Nanobody edits on a bacterial DUF6883 domain

The most distinctive residue of this site is a phenylalanine held out on a loop, with a second phenylalanine on a strand close by. Together they offer a greasy, aromatic surface to a binder. They belong to a DUF6883 domain-containing protein from bacteria, and the binder is a nanobody of 118 residues. The structures and the outcomes described here are all computed, and no measured affinities stand behind them.

Target sequence, possibly one domain of the full protein: MNRLPNAYLAVVDESKVNAYLLSESHPAGRAKAAFFRRHGFRVAAWEVLRDALIVHGRTADVVSTIETPFGTKYILEGTLAAPDGRSPRLRTVWFVTTGETSLRLVTAYPAVGGEK

Starting nanobody sequence: QVQLQESGGGLVQAGGSLRLSCAASGYTLSDLLSGWYRQAPGKEREFVAAISTGGSTNYADSVKGRFTISRDNAKNTVYLQMNSLKPEDTAVYYCAALSLRYGMRLYWGQGTQVTVSS

Predicted starting complex, target first:
Amino acid sequence: MNRLPNAYLAVVDESKVNAYLLSESHPAGRAKAAFFRRHGFRVAAWEVLRDALIVHGRTADVVSTIETPFGTKYILEGTLAAPDGRSPRLRTVWFVTTGETSLRLVTAYPAVGGEK
Amino acid sequence: QVQLQESGGGLVQAGGSLRLSCAASGYTLSDLLSGWYRQAPGKEREFVAAISTGGSTNYADSVKGRFTISRDNAKNTVYLQMNSLKPEDTAVYYCAALSLRYGMRLYWGQGTQVTVSS
Repeated sequence: MNRLPNAYLAVVDESKVNAYLLSESHPAGRAKAAFFRRHGFRVAAWEVLRDALIVHGRTADVVSTIETPFGTKYILEGTLAAPDGRSPRLRTVWFVTTGETSLRLVTAYPAVGGEK
Repeated sequence: QVQLQESGGGLVQAGGSLRLSCAASGYTLSDLLSGWYRQAPGKEREFVAAISTGGSTNYADSVKGRFTISRDNAKNTVYLQMNSLKPEDTAVYYCAALSLRYGMRLYWGQGTQVTVSS
């Protein structure tokens, strides 16, 4: 198993959820918001998406590790437990700053062609 | 569109001090991971110092105790105070910023030369 290092320190800020991943107005987030809302995630209960993403961070496989000037980027792939009772496959991207241990969610998106 | 402009480089005697500035436009620096990197001739760009959105600082071992990174939110500027300079600190110093708000966006300045003479 190739797991996210220090996954118990994963953090998902409310603004990441409400201002980006569930935002209908933001150009970079709009398609993501459509996906998550289709699966039952809502701004009024943003904590449900936060908790599902944290579980994804703790249980999904690391499929890519990329060193950057400010730290390490991890790309994970695995299932997302959704309110509609489905478990779509999702990629999440996490970042840890050099010299720190806290992992912050950067983005999340459906695993397009996940079996491809 | 984020633009980063460095200033404050120059020639200084060993043991001296310089303060580098990086002014940002197009984005609020307090919302970014900000930092300084340097590149000496023939070497790869290396980490010097970083300051997080919450103000936590991190330094390369080679500069700890001599360099201090700080941020002035009113001026939208990040600083690198460099004390006890050594000839091995000679390099082009680059300001860098990373946004994690809507995905991941990395920005670099054009660089400012620091030369430390013995």

Residues are numbered sequentially along each chain, so the nanobody numbers follow no antibody scheme. The loop phenylalanine is F70 and the strand one is F95. Around them lie K73, T97, V106 and T107 on strands, P69, T98, G99 and E100 in loops, and, to one side, the helix residues K16, A19 and Y20 with H26 in a loop nearby.

In the starting model, the binder's CDR3 covers much of this surface. Its L98 sits against both phenylalanines, L106 against F70, L100 against F95 and V106, and M104 against K73 and F95. The backbones of L100 and R101 hydrogen-bond to K16, while Y102 lies on Y20 and H26. From CDR1, L33 rests on F95. From CDR2, A50 meets F70 and the side chain of N58 hydrogen-bonds to the backbone of T98. The framework residue Y37 reaches P69. This design is the first baseline.

The first mutant carries R101E, in CDR3. In the baseline, R101 meets the target through its backbone, which hydrogen-bonds to K16; its side chain has no listed contact. The edit is predicted to be deleterious, so the baseline stays. The model gives no placement of E101 that can be trusted. Reversing the charge is a drastic change, but the contacts don't say why it hurts, and a negative charge near the lysine is evidently no help by itself.

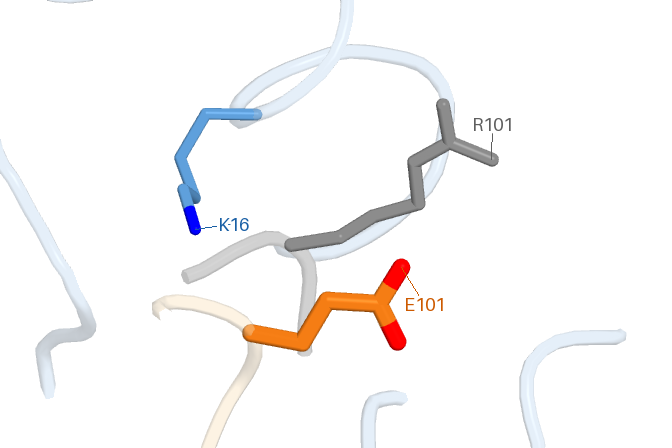
Close-up of R101E near the target's K16, with the old side chain in gray, the new one in orange and the target in blue. The close-ups each come from a single predicted structure, whose polar contacts are dashed; a bond that most other predictions lack is treated as absent in the text.

L100R + L106V changes two CDR3 leucines. L100 packs against F95 and V106 as well as holding K16 through its backbone, and L106 covers F70. The pair falls far behind the baseline in the prediction and is set aside. Neither new side chain is placed reliably. A likely reason is that a charged arginine suits the nonpolar patch of F95 and V106 poorly, though the smaller valine may contribute, and the two effects can't be separated.

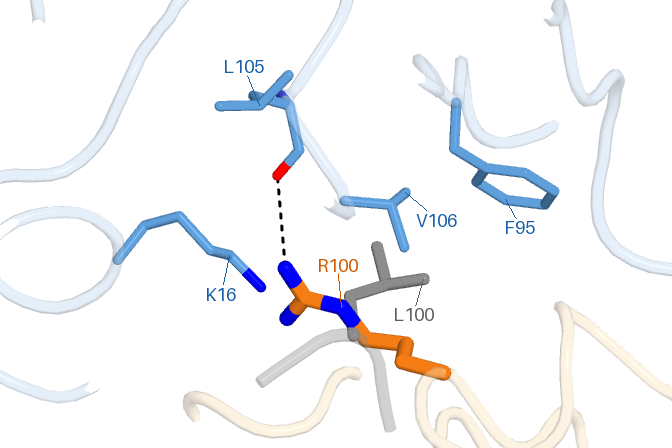
Close-up of L100R, with the target residues K16, F95, L105 and V106.

S56N + M104E joins an edit in CDR2 to one in CDR3. S56 only grazes the target's E100, while M104 lies against K73 and F95. This mutant comes out ahead in the prediction, by a plain margin, and both edits are carried into the new baseline. N56 now hydrogen-bonds to E100, and E104 stays against K73 and forms a salt bridge with it, giving up the contact with F95. Opposite charges at K73 probably help, but the edits came together and their shares are unknown.

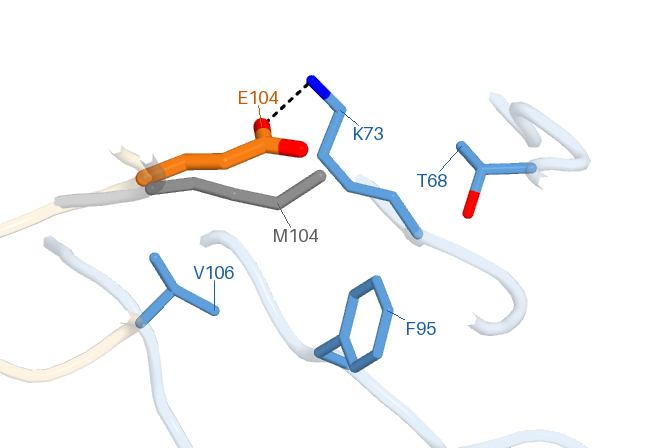
Close-up of M104E, with the target residues T68, K73, F95 and V106.

N58I replaces a polar CDR2 residue with a greasy one of similar size. In the current baseline, N58 packs against T98. The edit is predicted to weaken binding, and N58 is kept. I58 still packs against T98, so the listed contacts don't account for the loss.

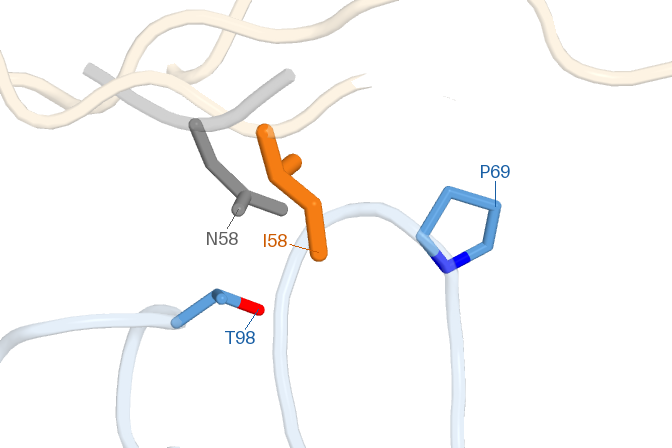
Close-up of N58I, with the target residues P69 and T98.

G35L puts a sizeable side chain at the end of CDR1, where glycine has none and makes only slight contact with F70. The prediction is strongly deleterious, and the baseline is unchanged. The whole binder shifts in the model. L35 itself makes only light contact with T68 and P69, while S52 and N58 move onto F70 and N58 also meets P69. In exchange, L33 leaves T97, Y37 leaves P69 and S52 loses its hydrogen bond to E100. The added bulk probably forces this rearrangement.

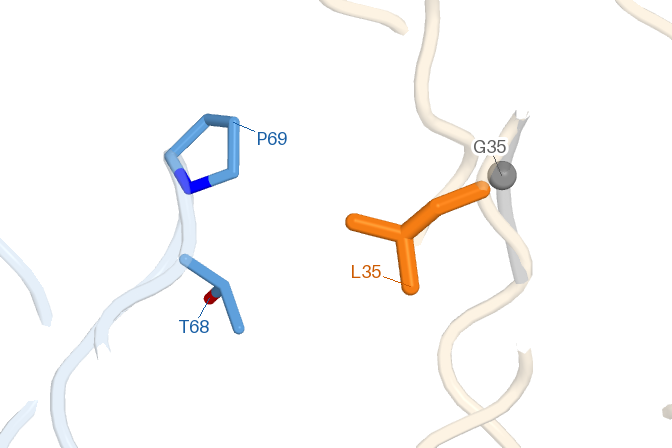
Close-up of G35L, with the old binder laid onto the new pose and the target residues T68 and P69 shown.

L98E + G103N alters two more CDR3 positions. L98 sits against both F70 and F95, and G103 lightly touches K16, Y20, V106 and T107. Together the edits are predicted to weaken binding severely, and neither is kept. The model offers no dependable position for either new residue. A negative charge in place of leucine beside two phenylalanines is a plausible cause, but the part played by G103N remains open.

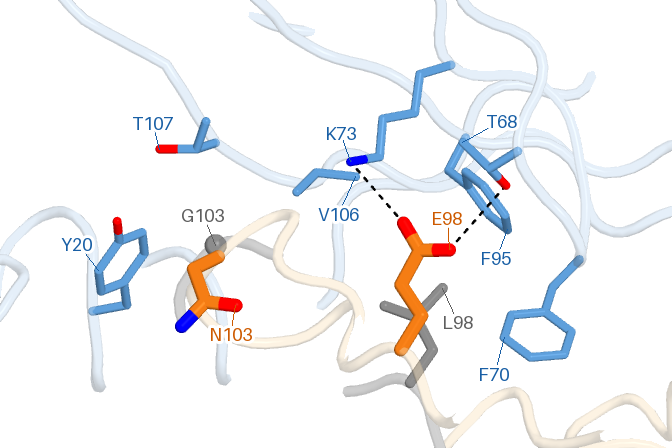
Close-up of L98E and G103N, with target residues including Y20, F70, F95 and V106.

N58Q returns to the CDR2 asparagine that packs against T98, this time keeping the amide and making the side chain longer. The mutant comes out behind in the prediction, and N58 remains. Q58 packs against T98 much as before. Keeping the amide is therefore not sufficient, and the extra length may be what fits less well, though the contacts don't show it.

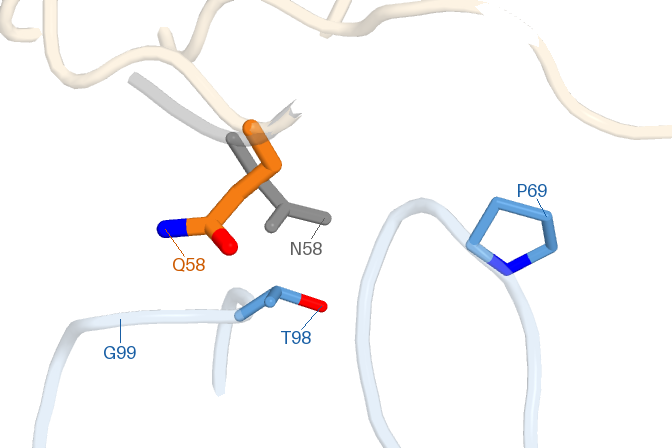
Close-up of N58Q, with the target residues P69, T98 and G99.

L98F exchanges the leucine between F70 and F95 for a larger, aromatic residue that is still nonpolar. It is predicted to be strongly deleterious, and L98 stays. Again the model can't place the new side chain with confidence. Since the greasy character is preserved, the size or shape of the ring is the likelier problem.

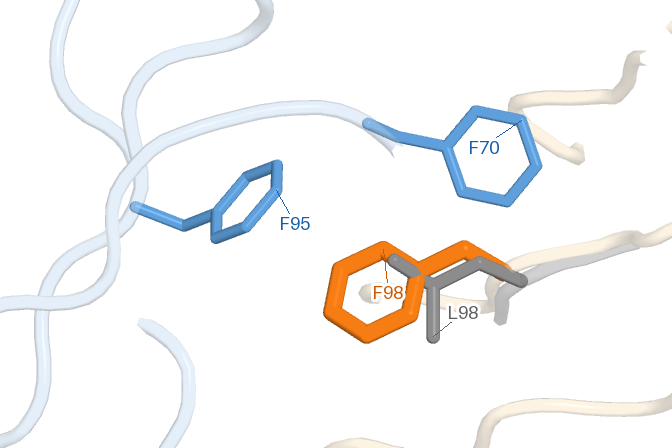
Close-up of L98F, with the target residues F70 and F95.

S52H enlarges a small CDR2 residue that packs against T97 and hydrogen-bonds to E100. The prediction is deleterious, and the baseline holds. H52 keeps both of those contacts and also packs against E100. Elsewhere, N58 gains a side-chain hydrogen bond to the backbone of T98, but N56 loses its own to E100. The bulkier histidine may crowd N56 away from that glutamate.

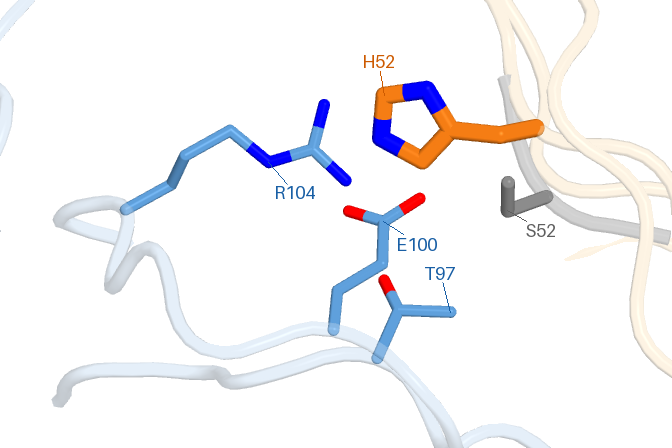
Close-up of S52H, with the target residues T97, E100 and R104.

L33F + G103E pairs a CDR1 edit with one in CDR3. L33 packs against F70, F95 and T97, and G103 makes only slight contact with K16, Y20, V106 and T107. The mutant lands far behind the baseline in the prediction and is dropped. F33 keeps F70 and T97 but trades F95 for the target's R104, E103 forms a salt bridge with K32, and S52 loses its hydrogen bond to E100. The larger ring may fit poorly beside F95. The new salt bridge, at any rate, doesn't make up for whatever is lost.

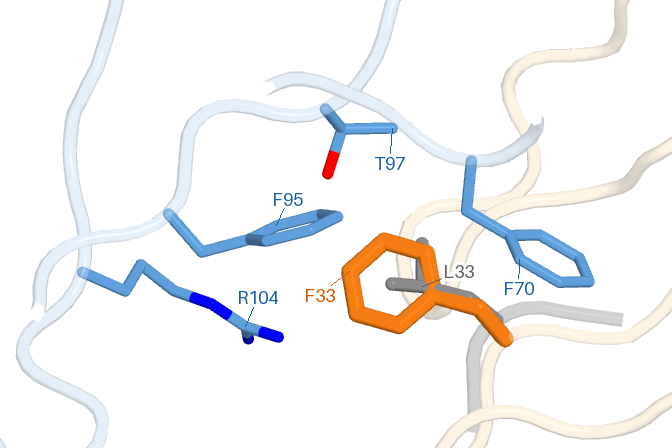
Close-up of L33F, with the target residues F70, F95, T97 and R104.

S52Q + N58S changes two CDR2 residues at once. S52 packs against T97 and hydrogen-bonds to E100, and N58 packs against T98. The pair is predicted to weaken binding by a large margin, and the baseline keeps both original residues. Q52 still lies against T97 but no longer hydrogen-bonds to E100, and S58 makes no lasting contact with the target. These losses fit the outcome, with no way to divide them between the edits.

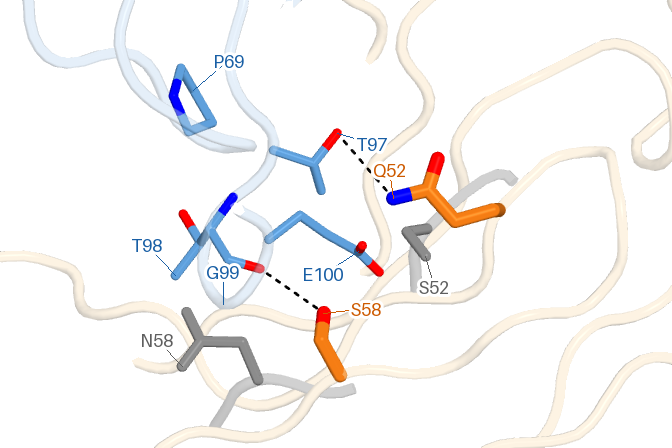
Close-up of S52Q and N58S, with target residues including T97, T98 and E100.

Y102S + E104T shrinks two CDR3 side chains. Y102 covers Y20 and H26, and E104 packs against K73 and holds it in a salt bridge. The prediction is deleterious, and neither edit is carried forward. S102 keeps Y20 but loses H26, while T104 still packs against K73 and replaces the salt bridge with a hydrogen bond. Loss of the aromatic ring, loss of the negative charge, or both could be responsible.

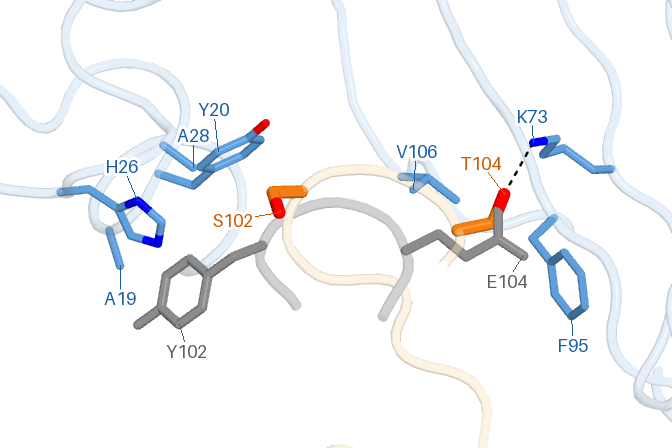
Close-up of Y102S and E104T, with target residues including Y20, H26 and K73.

S34P is an edit in CDR1, at a serine that only brushes F70. It is predicted to be strongly beneficial, and the proline joins S56N and M104E in the new baseline. Yet P34 touches F70 as lightly as the serine did. Elsewhere, N56 comes to pack against G99 while losing its hydrogen bond to E100, and Y37 no longer packs against P69. The contacts don't explain so large a gain. Proline does restrict the backbone, but whether that matters here is unknown.

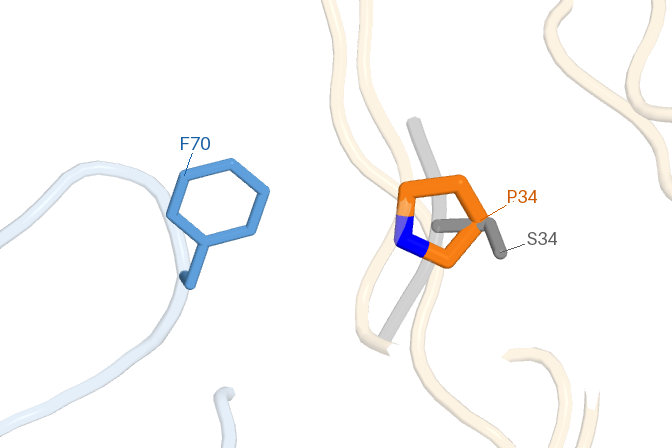
Close-up of S34P, with the target residue F70.

L33W + T57S puts the largest aromatic residue at the CDR1 position that packs against F70 and F95, and trims a CDR2 threonine that just reaches T98. This mutant is predicted to be strongly deleterious, so L33 and T57 remain. W33 packs against F70, T97 and R104 and hydrogen-bonds to T97, but it gives up F95, and S57 has no steady contact. As with phenylalanine at this position, excess bulk is a reasonable suspect, although T57S came along with it.

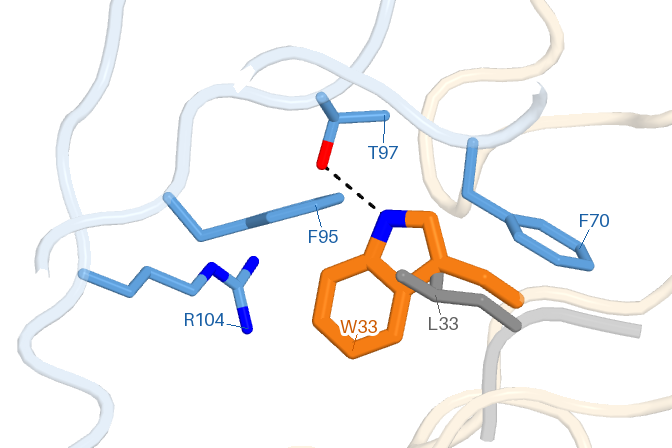
Close-up of L33W, with the target residues F70, F95, T97 and R104.

Y102N tests the CDR3 tyrosine alone. In the current baseline, Y102 packs against A19, Y20 and H26. The edit is predicted to weaken binding greatly, and the tyrosine stays. N102 still packs against Y20 and H26, and even hydrogen-bonds to H26, but it leaves A19. The small polar side chain probably can't replace the broad aromatic surface of tyrosine.

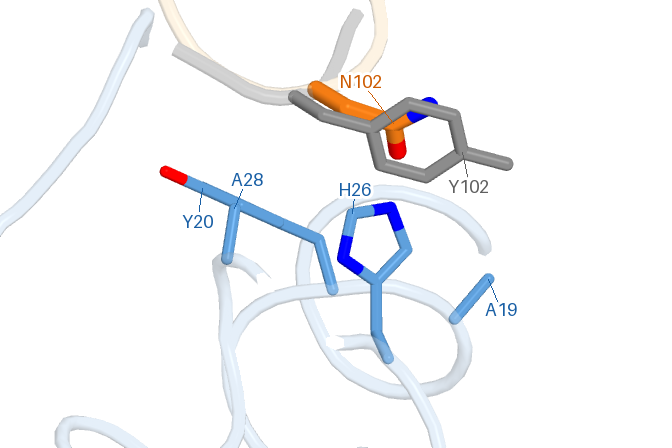
Close-up of Y102N, with the target residues A19, Y20, H26 and A28.

L100I + Y102L makes two conservative-looking changes in CDR3. L100 packs against F95 and V106 with its backbone hydrogen-bonded to K16, and Y102 covers A19, Y20 and H26. The pair comes out behind in the prediction, and the baseline is retained. I100 and L102 reproduce every one of those contacts, so the contacts offer no explanation. The missing aromatic ring at 102 is one possibility, and the altered shape at 100 is another.

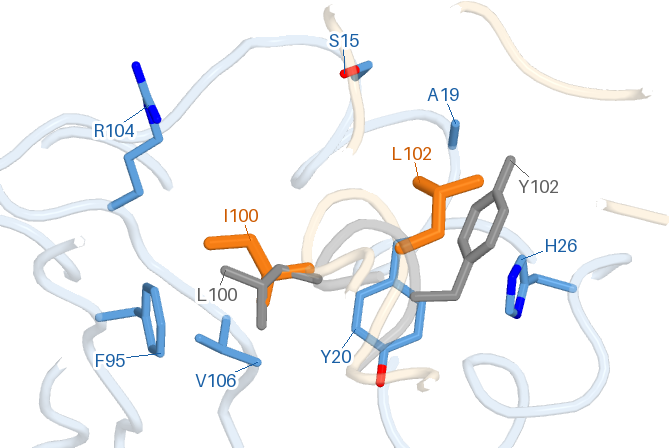
Close-up of L100I and Y102L, with target residues including Y20, H26, F95 and V106.

The best design overall is the S34P mutant, which differs from the start by S34P, S56N and M104E. It is predicted to be far better than the starting nanobody, and its modelled interface carries moderate confidence.

Final nanobody sequence: QVQLQESGGGLVQAGGSLRLSCAASGYTLSDLLPGWYRQAPGKEREFVAAISTGGNTNYADSVKGRFTISRDNAKNTVYLQMNSLKPEDTAVYYCAALSLRYGERLYWGQGTQVTVSS

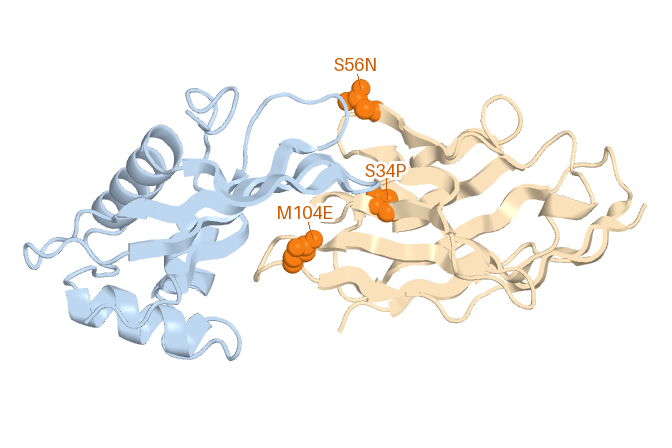
The whole final complex, with the target in pale blue, the binder in pale orange, and the side chains of S34P, S56N and M104E as orange spheres.

What the predictions favor, then, is a binder that covers F70 and F95 with nonpolar side chains of moderate size. L98 touches both, and glutamate (in a pair) and phenylalanine (alone) are each predicted to be strongly deleterious there, so both charge and extra bulk look risky. L33 also touches both. Phenylalanine and tryptophan do badly at that position, though each arrived with a second edit. L100 and L106 complete the greasy surface, and their replacements were tried only in pairs.

Around that core, the needs are more specific. K73 appears to want a negative charge, as E104 supplies, although that edit came in with S56N and its removal came with Y102S. At the patch of A19, Y20 and H26, a tyrosine at 102 is favored: asparagine alone is strongly deleterious in the prediction, and serine and leucine also fall behind in pairs. Near E100, a small hydroxyl residue at 52 is the safer choice, since histidine alone is worse and glutamine is worse in a pair. N58 is best left as asparagine, because isoleucine and glutamine each lose ground alone. The value of N56 is less certain, since its hydrogen bond to E100 is absent from the final model.

Some positions matter without a rich set of contacts. Proline at 34 is strongly favored for reasons the contacts don't reveal. Leucine at 35 is to be avoided, as is glutamate at 101, where the backbone bond to K16 is the only listed contact. G103 is best left alone, with the caution that its replacements were never tried singly. Nor does a new contact guarantee a gain: the added bonds of E103, W33 and N102 all appear in mutants predicted to be much worse.